Q: The target is a polyketide cyclase from an unclassified Rhizobacter: MLQDVRIVTTSIAVPWQVVYEFARQPSLLPQWASGLAAGIVEEDGRWFGDSPMGRVQIEMAPDNPYGVLDHDVTLPDGTVFSNPMRAVANGDGCELSFTVFRADGVDSAQFEKDCAHVAGDLQALKRLMESRAHR

The starting nanobody, numbered sequentially, is: QVQLQESGGGLVQAGGSLRLSCAASGRTFSIYTMAWFRQTPGKEREFVAAIILRSGSTLYADSVKGRLTISRGNAKNTVSLQMNVLKPDDTAVYYCAANTPNRYKGYAYWGQGTQVTVSS

The two are predicted to dock like this:
Amino acid sequence: MLQDVRIVTTSIAVPWQVVYEFARQPSLLPQWASGLAAGIVEEDGRWFGDSPMGRVQIEMAPDNPYGVLDHDVTLPDGTVFSNPMRAVANGDGCELSFTVFRADGVDSAQFEKDCAHVAGDLQALKRLMESRAHR
Amino acid sequence: QVQLQESGGGLVQAGGSLRLSCAASGRTFSIYTMAWFRQTPGKEREFVAAIILRSGSTLYADSVKGRLTISRGNAKNTVSLQMNVLKPDDTAVYYCAANTPNRYKGYAYWGQGTQVTVSS
Repeated sequence: MLQDVRIVTTSIAVPWQVVYEFARQPSLLPQWASGLAAGIVEEDGRWFGDSPMGRVQIEMAPDNPYGVLDHDVTLPDGTVFSNPMRAVANGDGCELSFTVFRADGVDSAQFEKDCAHVAGDLQALKRLMESRAHR
Repeated sequence: QVQLQESGGGLVQAGGSLRLSCAASGRTFSIYTMAWFRQTPGKEREFVAAIILRSGSTLYADSVKGRLTISRGNAKNTVSLQMNVLKPDDTAVYYCAANTPNRYKGYAYWGQGTQVTVSS
């Protein structure tokens, strides 16, 4: 059975390798991921943040040459939200994409909010990356 | 579409050990998380431990940290729960559960349960 889905994108005027290296570091998530603005901590090689859904574990895809920024967010009961995210070349810059699935039990209004939050986070990352490049 | 079968339950004295196993069959390629829950009569099911199959990352309820260990088994689509230093309070039916990603409301698949009884 297929879930509803939206792919949220942004174009960043910074080489994709630079965006990838920044966005893959869990310690830097609070700088652009609004749900983790309170911070993130490392415990025994695992990353945890406080979120509206409770204390979550965050696990990034392993380092790779393909721009894969997939990450899992795991709730205290083992429920996993899988977030496919990619950085690819767009000319001399980066095209960043984030696949948002409508999870079972999420109504249309909440799904639109989720997509809007992702869009806002990608715009924050874009602004951060582009401001660093002009320094 | 997915069937889960627990094994390894039984009677054990306090301080003893048991190893529970759960095997998944059917359309298992969609399973992302496997977990153990437990239930005593008259109470709600309680989360015990979970493992994300792709990464091996584990989570534990505070009440079982340090005594119970969830791991991927040697056989494909198998997880186990190593239970050490068992206490009478660990007496329960232990359920295997499995889930797909992006599901807010509970686990999609459940086993029939296996009884664990810890005597003093």

A: Every structure and change in binding described here is computed, not measured.

Q: What does Tyr104Ser do? This CDR3 tyrosine rests against the target's Phe81, Ala103 and Val106.

A: It is predicted to strengthen binding and is carried forward. The serine hydrogen-bonds to the backbone of the target's Asp104, and the binder's Tyr107 gains contact with target Asp77. A smaller side chain may let the two backbones approach more closely.

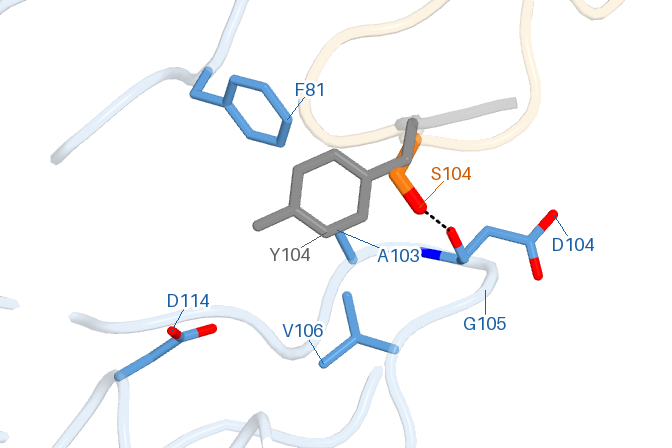
Tyr104Ser near target Phe81, Ala103, Asp104 and Val106, with the old side chain gray, the new one orange and target residues blue. Each close-up shows one of several predicted models, with close polar atoms joined by dashes; only those that persist from model to model count as bonds in the text.

Q: In CDR2, Ser57 hydrogen-bonds to the target's Gln57 and Glu59. What about Ser57Ala?

A: This mutant scores below the best design so far. Alanine only grazes target Arg46 and Gln57, and the missing hydroxyl probably explains the loss.

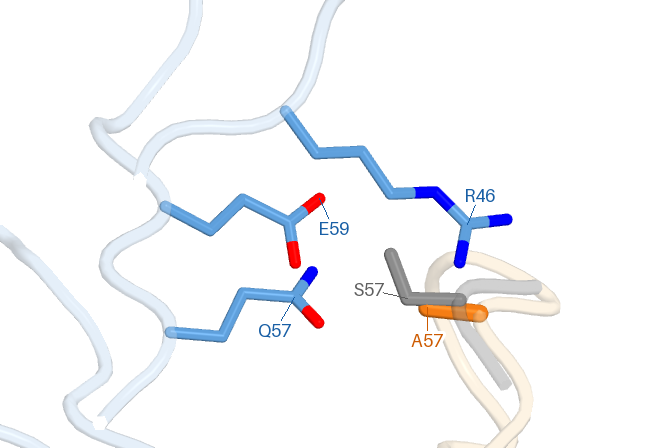
Ser57Ala beside target Arg46, Gln57 and Glu59.

Q: And Asn102Gly/Ser104Tyr, in CDR3? Asn102 hydrogen-bonds with the target's Gln3, Val80, Ser82 and Asp104 and touches its Phe101, while Ser104 bonds to that aspartate's backbone.

A: The modelled interaction gets much weaker, with no reliable placement of the binder. Tyrosine has already fared worse at 104, and glycine may loosen the loop, but their shares cannot be separated.

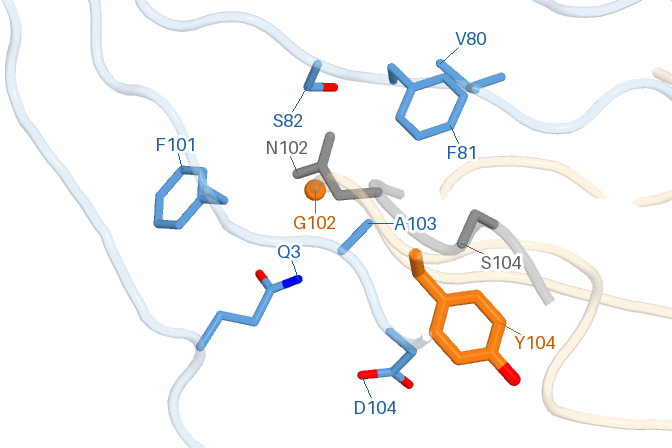
Asn102Gly/Ser104Tyr with target Gln3, Val80, Ser82, Phe101 and Asp104.

Q: How does Ser57Gly/Ser104Asp fare? The first serine bonds to target Gln57 and Glu59, the second to the backbone of target Asp104.

A: It is less likely to bind, by the model, than the best design so far. Glycine merely brushes target Arg46, and the new aspartate sits near the target's Asp104. Lost hydrogen bonds or repulsion between negative charges could each contribute.

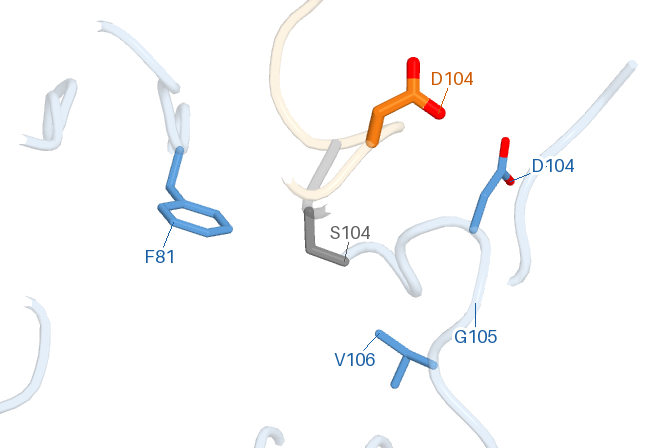
Ser104Asp near target Phe81, Asp104, Gly105 and Val106.

Q: Ile52, in CDR2, lightly touches the target's Glu59, Thr74, Gly78 and Val80. What happens with Ile52Gln?

A: Predicted binding weakens. Glutamine hydrogen-bonds to target Glu59 and Thr74 and leans on Val80, but the binder's Ser55 loses its bond to Glu59, and its Ser57 the bond to Gln57. The new bonds seem to come at the expense of existing ones.

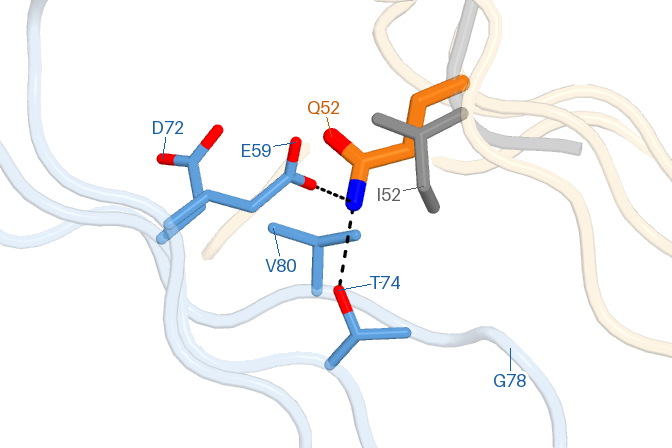
Ile52Gln among target Glu59, Asp72, Thr74, Gly78 and Val80.

Q: What of Thr58Glu/Lys105Asn? Thr58, in CDR2, bonds through its backbone to target Arg46, and Lys105, in CDR3, touches target Gly105.

A: It scores about level with the best design so far and is not kept. Glu58 preserves the backbone bond, which needs no particular side chain, while Asn105 finds no lasting contact. Neither original side chain looks essential, unless the effects cancel.

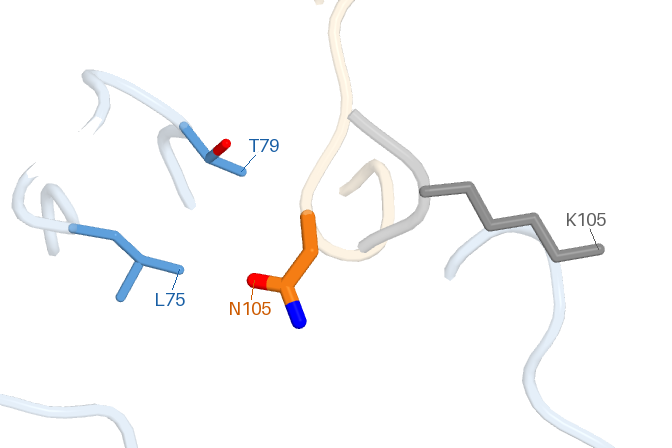
Lys105Asn near target Leu75 and Thr79, with the earlier binder laid onto the new pose.

Q: What does Asn102Asp do, given the asparagine's contacts with target Gln3, Val80, Ser82, Phe101 and Asp104?

A: It is predicted to bind far worse, and no dependable pose emerges. Aspartate is similar in shape but swaps a hydrogen-bond donor for a negative charge. That plausibly costs the bond to the backbone of target Ser82 and puts charge beside Phe101.

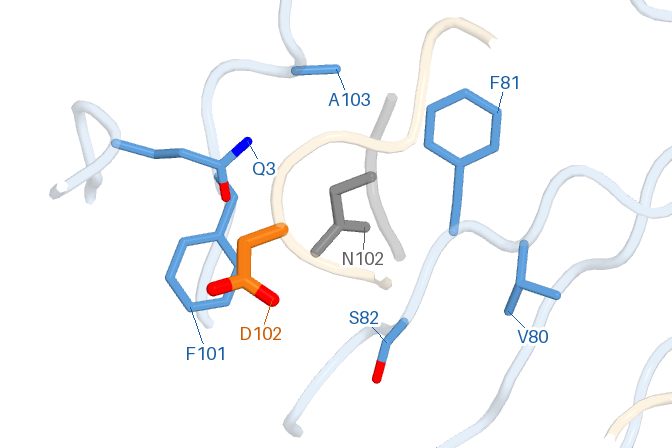
Asn102Asp laid onto the earlier pose, with target Gln3, Val80, Ser82 and Phe101.

Q: And Thr58Gly/Tyr107Arg? Thr58 has its backbone bond to target Arg46. Tyr107, in CDR3, bonds to the backbone of target Asp77 and lies against Asp77 and Gly78.

A: The mutant scores far below the best design so far, and its position on the target is uncertain. Arginine may fit this turn less well than an aromatic ring, or glycine may make CDR2 too flexible.

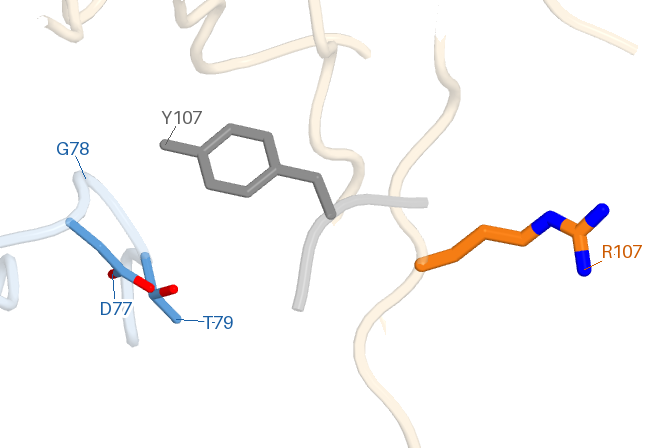
Tyr107Arg laid onto the earlier pose, beside target Asp77, Gly78 and Thr79.

Q: How about Ser57Gly alone, at the serine that bonds to target Gln57 and Glu59?

A: It is predicted to weaken binding sharply, leaving no trustworthy pose. Like alanine, glycine lacks the hydroxyl, and it adds flexibility. The contacts do not explain why it does less harm when paired with Ser104Asp.

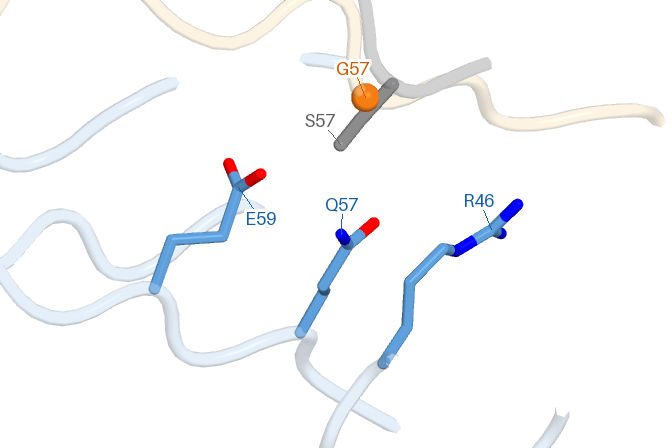
Ser57Gly with target Arg46, Gln57 and Glu59.

Q: What comes of Ile52Tyr/Asn102Thr? Ile52 skims target Glu59, Thr74, Gly78 and Val80, while Asn102 meets target Gln3, Val80, Ser82, Phe101 and Asp104.

A: By the model, this pair is far less likely to bind, and the complex is poorly defined. Tyrosine could crowd position 52, and threonine lacks asparagine's amide, so either may be responsible.

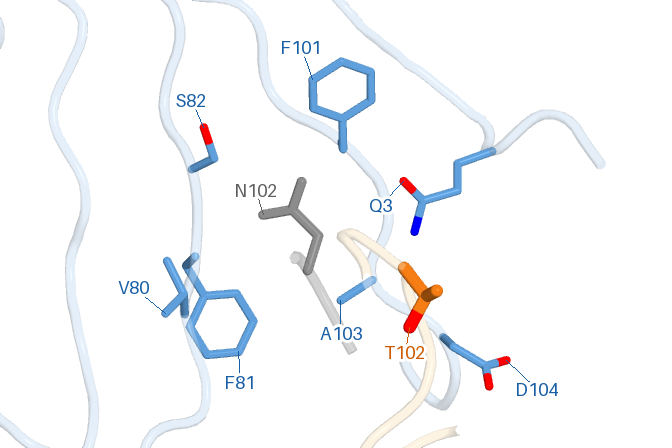
Asn102Thr laid onto the earlier pose, near target Gln3, Val80, Ser82 and Phe101.

Q: And Asn102Thr/Arg103Gly? Asn102 has those same contacts, and its neighbor Arg103 forms a salt bridge with target Asp104.

A: The modelled interaction becomes far weaker, with no settled pose. Both the amide and the positive charge are gone. Every mutant lacking Asn102 fares badly, which suggests it matters, but Arg103's own contribution is not isolated.

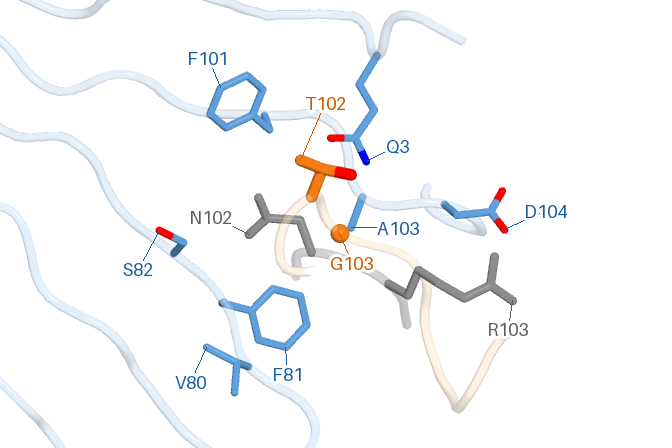
Asn102Thr/Arg103Gly laid onto the earlier pose, with target Val80, Ser82, Phe101 and Asp104.

Q: In CDR1, Thr33 touches the target's Gly78 and bonds to its backbone. What does Thr33Tyr do?

A: It is predicted to bind far better and joins Ser104 in the best design so far. The ring spreads across target Gly78, Thr79 and Val80. The binder's Phe47 and Ala50 now reach Gly78, and its Tyr32 reaches Ser82, although Ser57 loses its bond to target Gln57 and Tyr107 lies less closely against Asp77. Covering more of this strand apparently outweighs the lost hydrogen bonds.

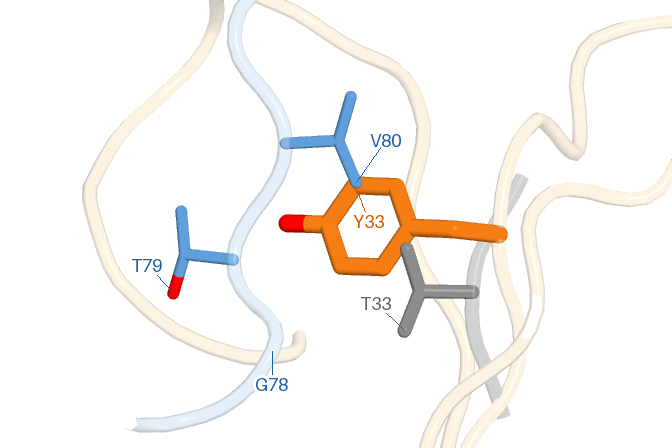
Thr33Tyr against target Gly78, Thr79 and Val80.

Q: Tyr107 now bonds to the backbone of target Asp77 and Gly78. How does Tyr107Ser compare?

A: It falls far below the best design so far, without a credible pose. Serine retains a hydroxyl but is probably too short to reach the turn, and it offers no ring for packing.

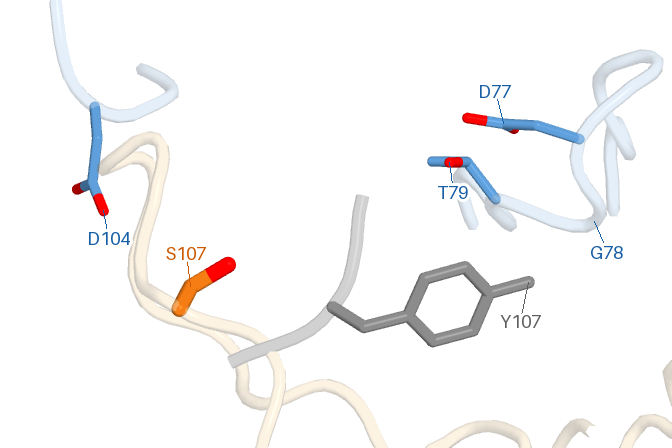
Tyr107Ser laid onto the earlier pose, near target Asp77, Gly78, Thr79 and Asp104.

Q: What about Tyr33Val/Tyr107Thr? Tyr33 covers target Gly78, Thr79 and Val80, and Tyr107 bonds to the backbone of target Asp77 and Gly78.

A: Predicted binding drops steeply, and the binder cannot be placed with confidence. Smaller residues have scored lower at each position, so both edits may leave gaps along this stretch.

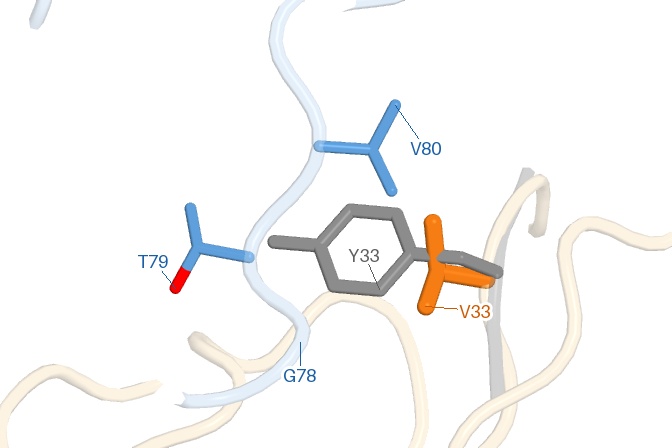
Tyr33Val laid onto the earlier pose, beside target Gly78, Thr79 and Val80.

Q: And Ala50Val/Ser55Arg, in CDR2? Ala50 touches target Gly78, and Ser55 hydrogen-bonds to target Glu59.

A: The modelled interaction gets stronger, and both edits are kept. Valine still meets Gly78. Arginine lies along target Glu59 and Asp72, bonds to the backbone of Glu59 and Met60, and forms a salt bridge with Asp72. The binder's Tyr33, Leu59 and Pro101 lose contact with target Gly78, Pro76 and Ser82, respectively. A positive charge should suit this acidic patch, though neither edit is tested alone.

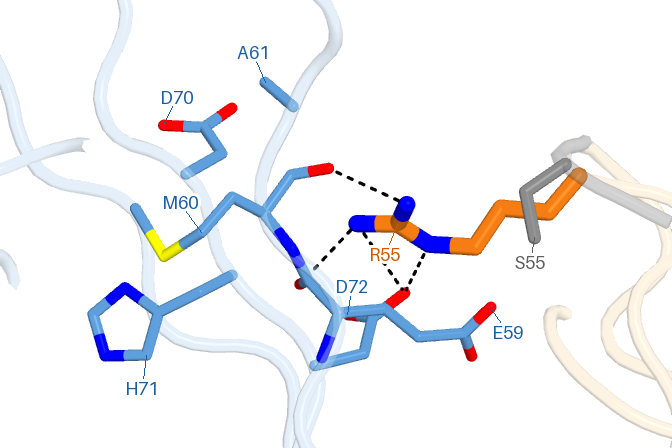
Ser55Arg among target Glu59, Met60, Asp70 and Asp72.

Q: Which design is best overall?

A: The one carrying Thr33Tyr/Ala50Val/Ser55Arg/Tyr104Ser, which is predicted to bind far better than the start and has a confidently modelled interface: QVQLQESGGGLVQAGGSLRLSCAASGRTFSIYYMAWFRQTPGKEREFVAVIILRRGSTLYADSVKGRLTISRGNAKNTVSLQMNVLKPDDTAVYYCAANTPNRSKGYAYWGQGTQVTVSS

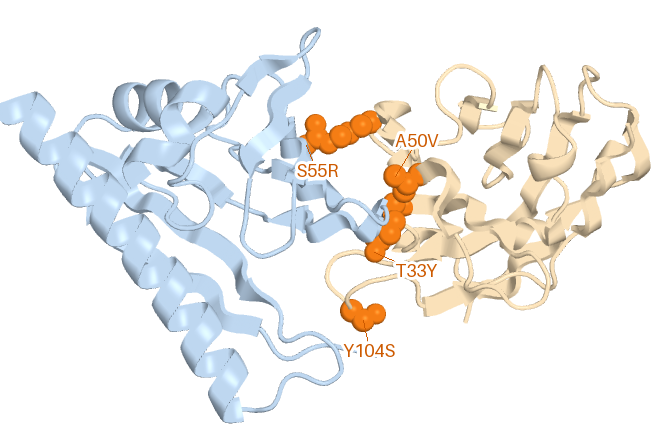
The final complex, with the target pale blue, the binder pale orange and side chains that differ from the start as orange spheres.

Q: What does this target want from a binder?

A: The predictions favor tyrosines at binder positions 33 and 107, along the target's stretch from Asp77 to Val80, with nonpolar Phe47 and Val50 against its Gly78. In CDR3 they favor asparagine at 102, by target Ser82 and Phe101, and a small, neutral serine at 104, although that serine has no steady contact in the final model. Arg103 keeps its salt bridge to target Asp104.

In CDR2 they favor isoleucine over glutamine at 52 and a hydroxyl at 57 for target Glu59. Arginine at 55, facing target Glu59 and Asp72, is favored together with Val50. Positions 58 and 105 appear more tolerant, on the evidence of one paired mutant.

The predictions argue against shrinking either tyrosine, removing the hydroxyl at 57, putting negative charge at 102 or possibly 104, and adding hydrogen bonds that displace existing ones.